The target is the T6SS transcription factor RovC-like DNA binding domain-containing protein from Alphaproteobacteria.

Target sequence: MGHSTPQFLDEPPQGQKLTSYDREHMTLYLRLLDADRDGADWREAVQILFGLNPDLDPEKCRQIHHTHLARAKWMTEHGYRELLRKDKSH

Starting minibinder sequence: SLTVKEYYDELYERLFSRVLARAGGLSAEELDRVIDEVYAELAEEAEELAEELSEEDRRLVLKARQKPSKEITRGMVAAVMAAEAAQ

Predicted structure:
């Protein structure tokens, strides 16, 4: 069997903890957030950032874009709030 | 030769890893200063790395001006710091 782990999952592993998948894809998350801030279309983002062709399987490409963008947004929002919470505890 | 994708992947990786390595235990103000320092370092390195692109690709990266905002970088680094502190 010659299969290897795909470079991108359909959805990043979910949870309240940083995962190894997240660490391996931090630059992807940063680029997704920047593209979203600039108003980039999801088709363009998935082509450029994931190297996928949205015309071949648009539903899957849209899912991959949406789930990864959502994870990136959660991380920046949750992480900052957790750091502020810990600062007040000290 | 270096591709445009590899160029951006390398620069973003340098940014994130350097800020994270220097940021442990820092206040938000200190983190922001570290991000500025790393941005300054990467400006020169980006020019050096761009020399490994084709001339056409070098022109593309100058036009695109793609780089992460400091605000987004701060949020992502903060996420990693929070996760490591929580174990």
């Amino acid at each position: 069997m010659g299969h290897s782990t795909p470079q991108f999952l359909d959805e990043p592993p979910q949870g309240q903890k940083l995962t190894s998948y997240d660490r391996e894809h931090m630059t992807l998350y940063l680029r997704l957030l920047d593209a979203d801030r600039d108003g980039a279309d999801w088709r363009e983002a998935v082509q450029i950032l994931f190297g996928l062709n949205p015309d071949l399987d648009p539903e899957k490409c849209r899912q991959i874009h949406h789930t990864h963008l959502a994870r990136a947004k959660w991380m920046t929002e949750h992480g900052y709030r957790e750091l502020l919470r810990k600062d007040k505890s000290h | 030769s270096l591709t445009v994708k590899e160029y951006y992947d390398e620069l973003y990786e340098r940014l994130f890893s350097r800020v994270l390595a220097r940021a442990g235990g820092l206040s938000a103000e200190e983190l922001d200063r570290v991000i500025d320092e790393v941005y300054a370092e990467l400006a020169e390195e980006a020019e050096e790395l761009a020399e490994e692109l084709s001339e056409e690709d070098r022109r593309l990266v100058l036009k695109a001006r793609q780089k992460p905002s400091k605000e987004i970088t701060r949020g992502m680094v903060a996420a990693v710091m929070a996760a490591e502190a929580a174990q």

Every structure and binding effect described here is predicted by computation rather than measured.

The predicted effect of Ala28→Glu + Lys63→Phe on binding, judged against the starting design, is a reduction. Neither binder residue, in helices 2 and 3 respectively, holds a steady contact with the target beforehand. The candidate cannot be placed reliably on the target, so contacts do not explain the loss.

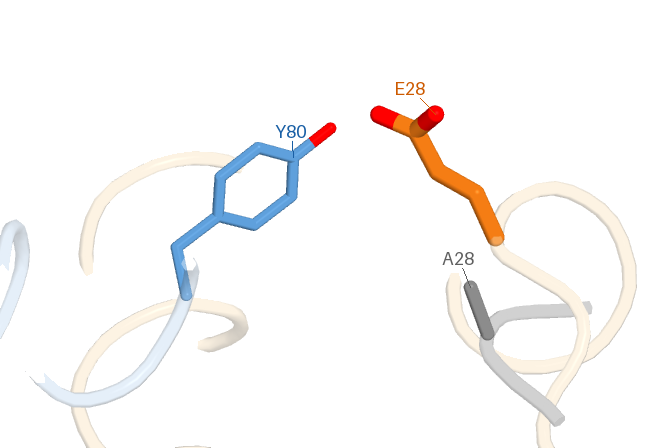
Ala28→Glu near target Tyr80, with the old side chain in gray, the new one in orange and the target in blue. Dashes in these pictures mark polar contacts in a single prediction; a bond that most other predictions lack is treated as absent in the text.

Here Arg74→Gln + Met76→Thr, both in binder helix 4, lowers predicted binding. Arg74 only grazes target Tyr80, whereas Met76 nestles among target Met26, Tyr29, Leu30, Met75 and Thr76. No dependable complex emerges, but a short, polar threonine would probably leave that largely hydrophobic site underfilled.

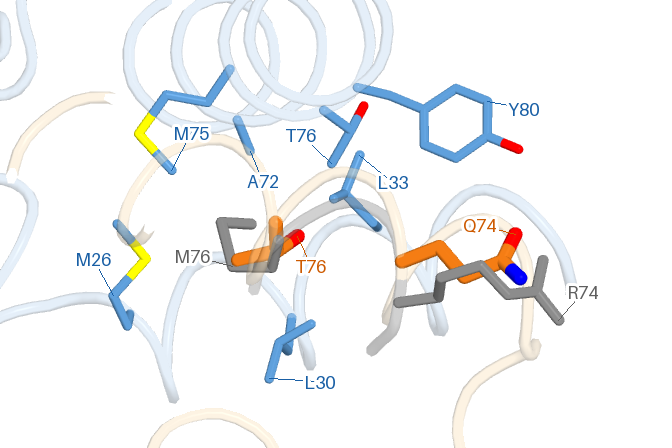
Arg74→Gln + Met76→Thr with target Met26, Leu30, Met75, Thr76 and Tyr80.

If you make Tyr12→Phe + Gly75→Asn in this binder, predicted binding stays about level. In helix 1, Phe12 still lies against target Thr27 and Leu30 but lacks the tyrosine's hydrogen bond to Asp34 and its contact with Arg31. In helix 4, Asn75 settles against target Thr76. Loss and gain may cancel, or both may be minor; the starting design is retained.

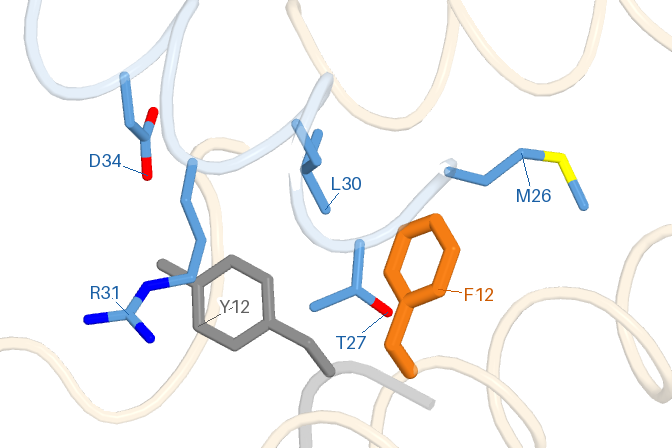
Tyr12→Phe with target Thr27, Leu30, Arg31 and Asp34.

The computed effect of Phe16→Ile + Leu20→Tyr is a reduction in binding. Both lie in binder helix 1, where Phe16 covers target Met26 and Leu30 and Leu20 has no lasting target contact. The new arrangement is uncertain: isoleucine may cover the patch less well than a ring, or tyrosine may crowd the binder's own fold.

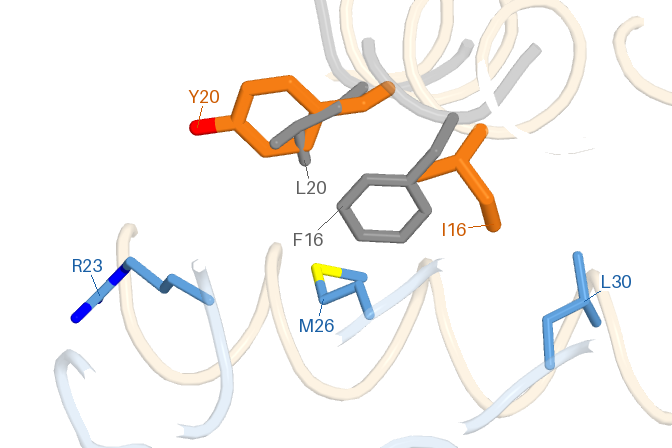
Phe16→Ile + Leu20→Tyr with target Arg23, Met26 and Leu30.

Here Lys63→Phe + Ala79→Phe raises predicted binding greatly. In helix 4, Ala79 rests only on target Met75, while Phe79 also reaches Leu18, Trp74, His78 and Gly79. Position 63 stays out of contact, so a ring filling a largely nonpolar pocket is the likelier cause, though it is not tested alone. Binder Arg65 gains a salt bridge to target Asp34, while binder Asp9 and Tyr12 lose their polar links to target Arg31 and Asp34. Both mutations are carried forward.

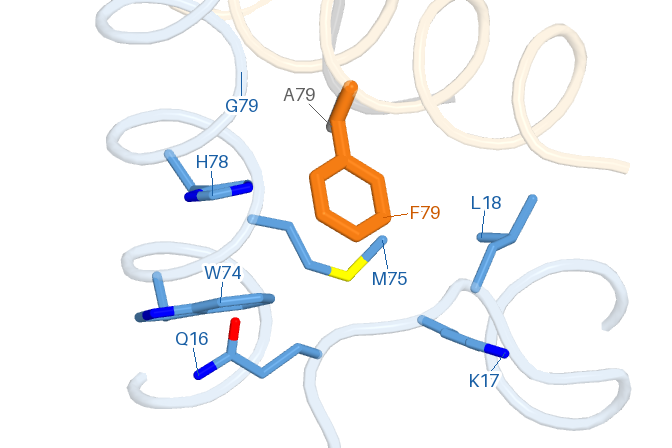
Ala79→Phe with target Leu18, Trp74, Met75, His78 and Gly79.

If you add Lys5→Arg + Arg59→Glu, modelled binding goes up. In helix 1, Lys5 merely brushes target Gln7, but Arg5 makes backbone-mediated hydrogen bonds with target Arg31 and Leu49, which may outweigh the nearby like charge of Arg31. Position 59, in helix 3, stays off the interface. Binder Asp9 and Tyr12 recover their polar links as Arg65 lets go of target Asp34. This becomes the best design so far.

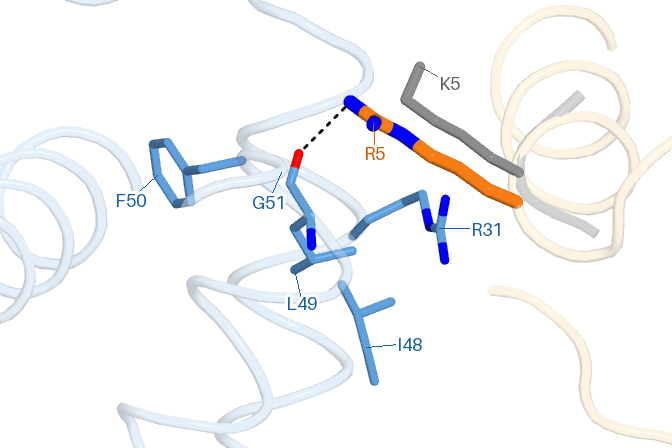
Lys5→Arg with target Arg31, Ile48 and Leu49, the old binder superimposed on the new pose.

The predicted effect of Ser1→Gly + Leu26→Arg, judged against the best design so far, is weaker binding. These loop positions change little locally: residue 1 stays free of the target and residue 26 still skims target Leu83. Farther away, binder Arg5 loses its hydrogen bond to target Arg31, which may contribute despite new packing on target Thr27.

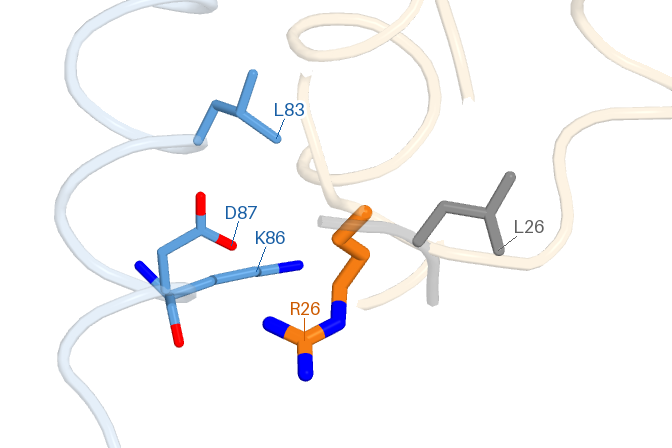
Leu26→Arg with target Leu83, Lys86 and Asp87.

Here Ser69→Lys + Phe79→Asp lowers predicted binding sharply. Binder Ser69, in the loop before helix 4, hydrogen-bonds to target Asp34 and Arg37, and Phe79 fills the pocket by target Leu18 and Trp74. The candidate finds no convincing placement. Burying aspartate in that pocket should be costly, and lysine may be repelled by Arg37.

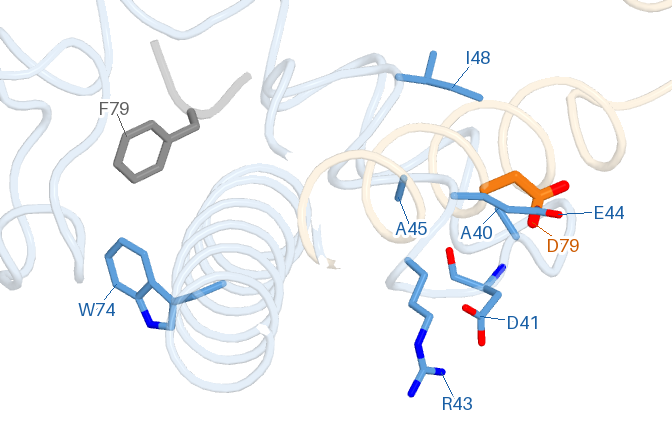
Phe79→Asp, superimposed on the earlier design's pose, with target residues including Asp41, Arg43, Glu44 and Trp74.

If you make Ala28→Arg alone, expected binding goes up. This helix 2 position loosens its own contact with target Leu83, but binder Leu26 now packs against target Leu83 and Lys86, and binder Leu31 against Leu83. Binder Met76 loses touch with target Tyr29. The benefit seems indirect, perhaps a better seating of the neighboring leucines, and the mutation is kept.

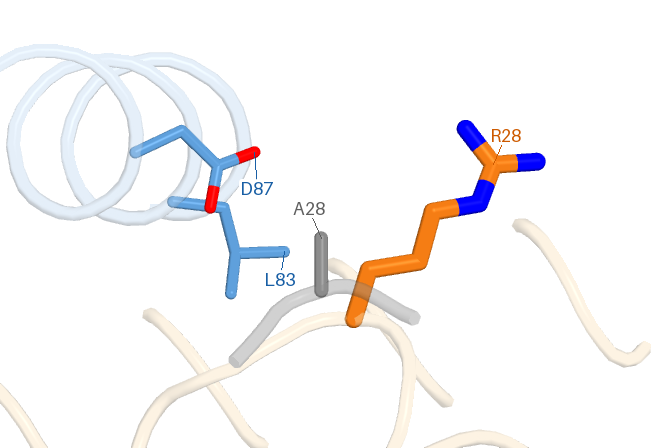
Ala28→Arg with target Leu83 and Asp87.

The effect of Leu15→Tyr on computed binding is a large reduction. Neither side chain at this helix 1 position engages the target, yet binder Leu31 and Arg74 both come away from target Leu83. The bulkier tyrosine may disturb the packing between the binder's helices and so displace the residues they present.

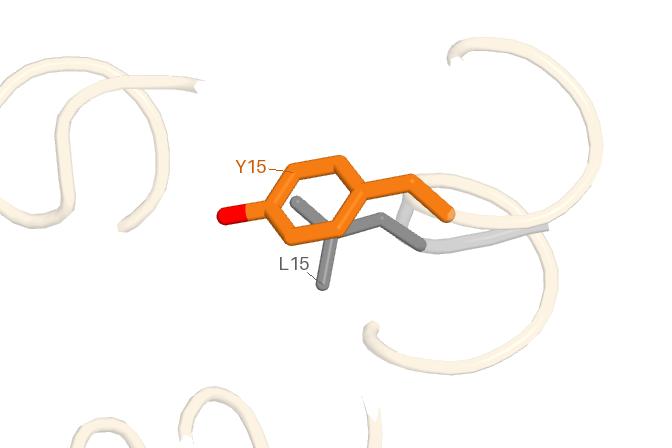
Leu15→Tyr, with no target residue close enough to be drawn.

Here Leu31→Tyr + Glu71→Val lowers modelled binding greatly. Tyr31 still meets target Leu83, but valine in helix 4 forfeits the glutamate's salt bridge to target Arg37 and its backbone hydrogen bond with Tyr80. Binder Leu26 also leaves target Leu83 and Lys86. Both the missing charge and the added bulk could be responsible.

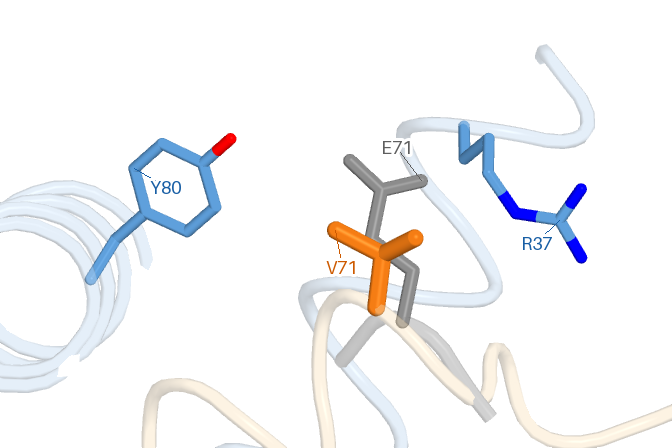
Glu71→Val with target Arg37 and Tyr80.

If you make Asp9→Leu + Leu26→Ser, predicted binding falls steeply. Leu9 touches target Arg31 but cannot replace the salt bridge, and binder Arg5 and Tyr8 lose their hydrogen bond and packing with that arginine. Ser26 keeps only a faint contact with target Lys86. Two separate patches thus appear weakened, and a new salt bridge from binder Lys67 to target Asp38 does not compensate.

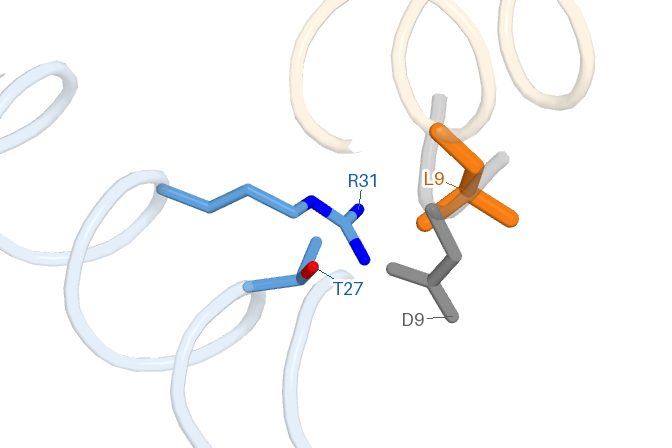
Asp9→Leu with target Thr27 and Arg31.

The expected effect of Tyr12→Glu + Glu71→Tyr is a large loss of binding. Binder Tyr12 spans target Thr27, Leu30, Arg31 and Asp34, while Glu71 pairs with target Arg37. With no trustworthy model of the new complex, the reason is conjecture: the exchange would put a negative charge beside Asp34 and remove one from beside Arg37.

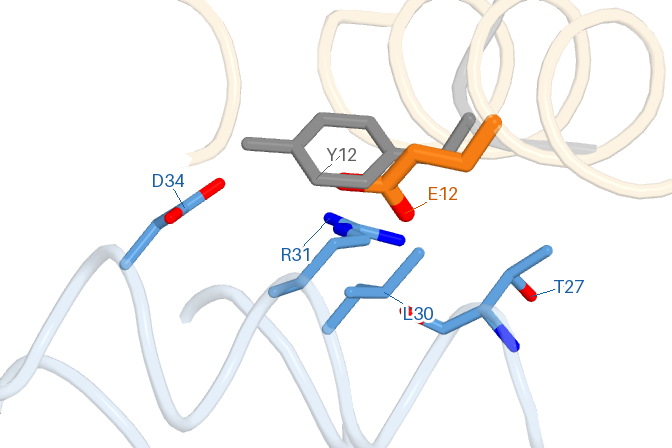
Tyr12→Glu with target Thr27, Leu30, Arg31 and Asp34.

Here Ser69→Asn + Gln87→Lys lowers predicted binding. Asn69 preserves the backbone hydrogen bond with target Asp34 but only leans on Arg37, to which serine hydrogen-bonds. At the binder's C terminus, previously free of steady contact, Lys87 brings a positive charge near target Arg23. Either change could account for the decline.

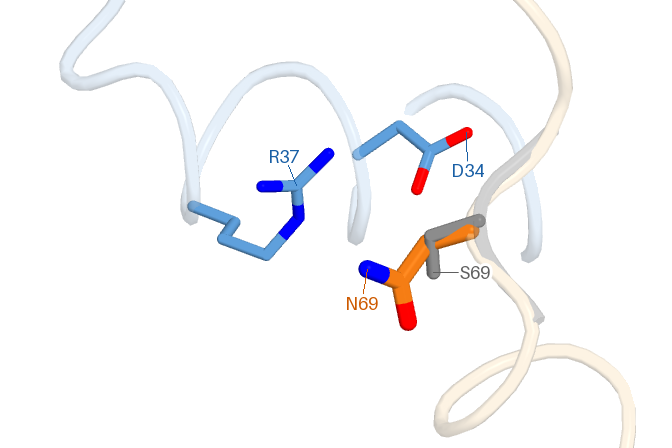
Ser69→Asn with target Asp34 and Arg37.

If you make Ile72→Ala + Phe79→Ala, computed binding drops a long way. In helix 4, Ile72 lies across target Leu33, Asp34 and Arg37, whereas alanine reaches only Leu33. Ala79 scarcely meets the walls of the pocket that phenylalanine fills. Lost hydrophobic burial is the probable cause, although the share of each site is unknown.

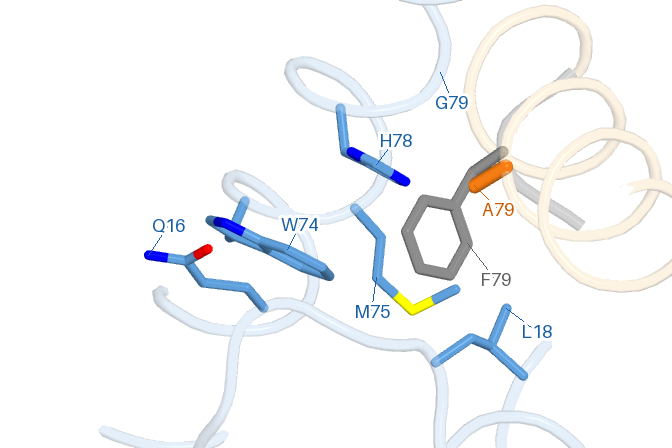
Phe79→Ala with target Leu18, Trp74, Met75 and His78.

The predicted effect of Arg28→Glu + Ala78→Gly, set against the best design so far, is reduced binding. Glu28 only brushes target Tyr80 and Leu84. Gly78 lacks the methyl group that rests on target Gly79 and Leu83, and may also loosen helix 4. Binder Leu26 and Arg74 lose their hold on Leu83, suggesting that this whole patch slackens.

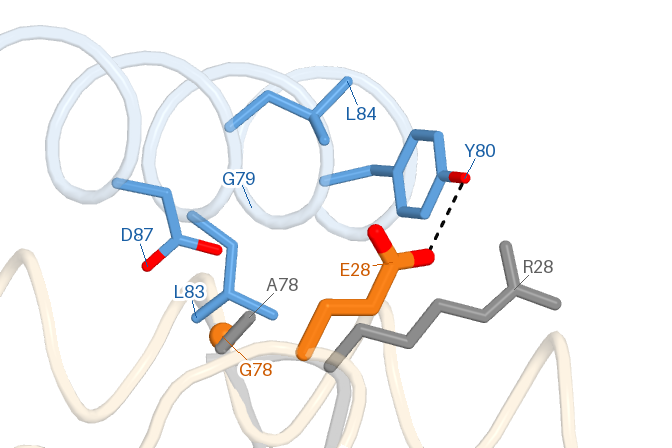
Arg28→Glu + Ala78→Gly with target Gly79, Tyr80, Leu83, Leu84 and Asp87.

Here Asp9→Gln + Ser69→Trp lowers modelled binding severely. Neutral Gln9 gives up the salt bridge and hardly reaches target Arg31. Trp69 packs against and hydrogen-bonds to target Asp34, but the serine's bond to Arg37 is gone. Depriving both target arginines of a polar partner plausibly costs more than the added surface returns.

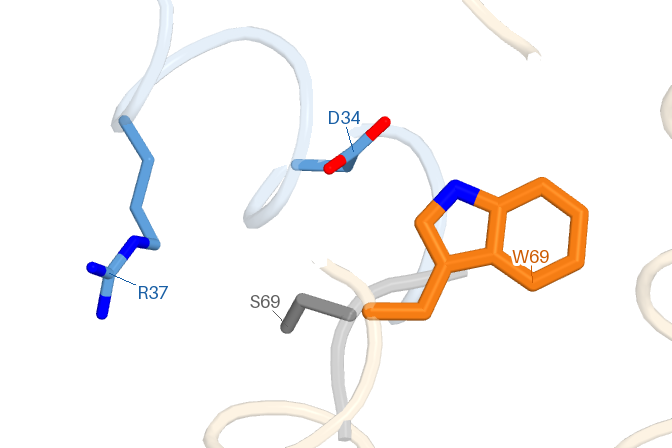
Ser69→Trp with target Asp34 and Arg37.

If you make Leu31→Trp + Glu84→Ala, predicted binding goes far down. Binder Leu31 sits against target Leu83, and Glu84, in helix 4, forms a salt bridge with target Arg23. The bound geometry is unresolved, but alanine cannot keep that ion pair, and tryptophan may be too large for the leucine's place.

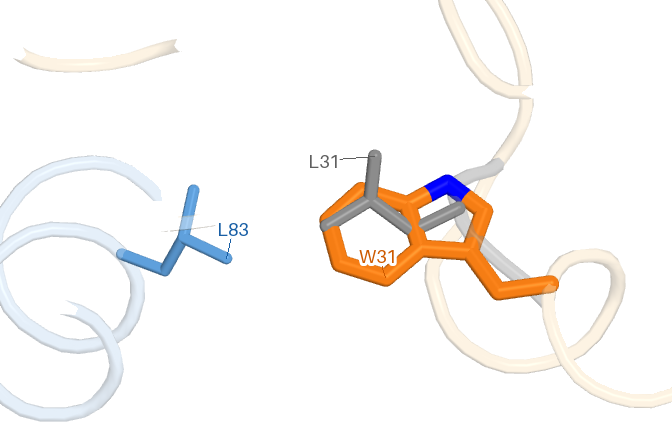
Leu31→Trp with target Leu83.

The computed effect of Ser69→Arg + Phe79→Leu on binding is a large reduction. Arg69 forms salt bridges with target Asp34 and Asp38 but sits close to the like charge of Arg37. Leu79 retains target Leu18, Met75 and His78 while missing Trp74, and binder Leu26 and Leu31 withdraw from target Leu83. The new ion pairs apparently cannot offset the repulsion and poorer packing.

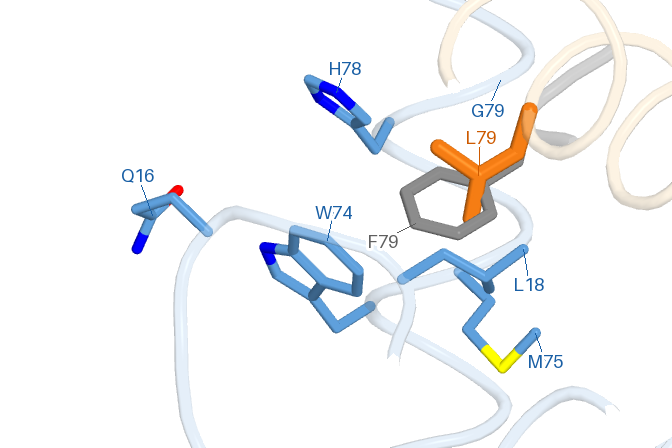
Phe79→Leu with target Leu18, Trp74, Met75 and His78.

The best design overall carries Lys5→Arg + Ala28→Arg + Arg59→Glu + Lys63→Phe + Ala79→Phe. It is predicted to bind far better than the starting design, with a confidently modelled interface.

Final sequence: SLTVREYYDELYERLFSRVLARAGGLSREELDRVIDEVYAELAEEAEELAEELSEEDRELVLFARQKPSKEITRGMVAFVMAAEAAQ

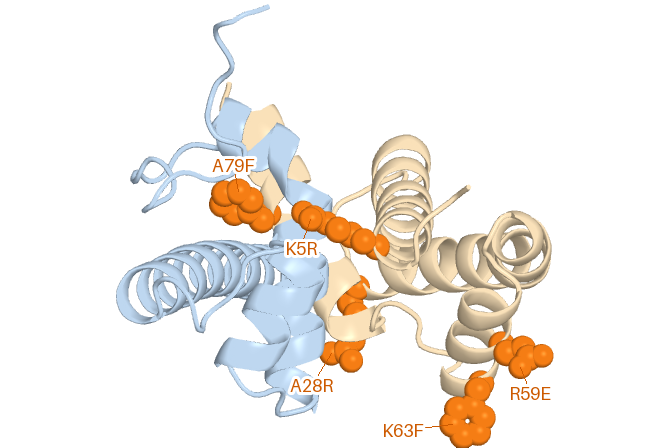
The final complex, with the target in pale blue, the binder in pale orange and the side chains that differ from the start as orange spheres.

The predictions favor a binder whose helices 1 and 4 supply a hydrophobic center. Phe79 fills the target pocket of Leu18, Trp74, Met75 and His78, supported by large nonpolar side chains at binder positions 16, 72 and 76 and an aromatic ring at 12. Binder Leu26, Leu31 and Ala78 gather around target Leu83, apparently helped by Arg28, the only favorable mutation tested alone.

Around this center, the models favor polar partners for the target's arginines: binder Asp9 for Arg31, Glu71 and a small Ser69 for Arg37, and Glu84 for Arg23, with binder Arg5 adding backbone hydrogen bonds. Glu59 and Phe63 accompany gains but have no evident interface role. The predictions disfavor shrinking or charging the hydrophobic anchors, removing the acidic partners, enlarging positions 31 or 69, and placing tyrosine at 15, even though it lies off the interface. Because most mutations come in pairs, these preferences are largely inferences from contacts and outcomes taken together.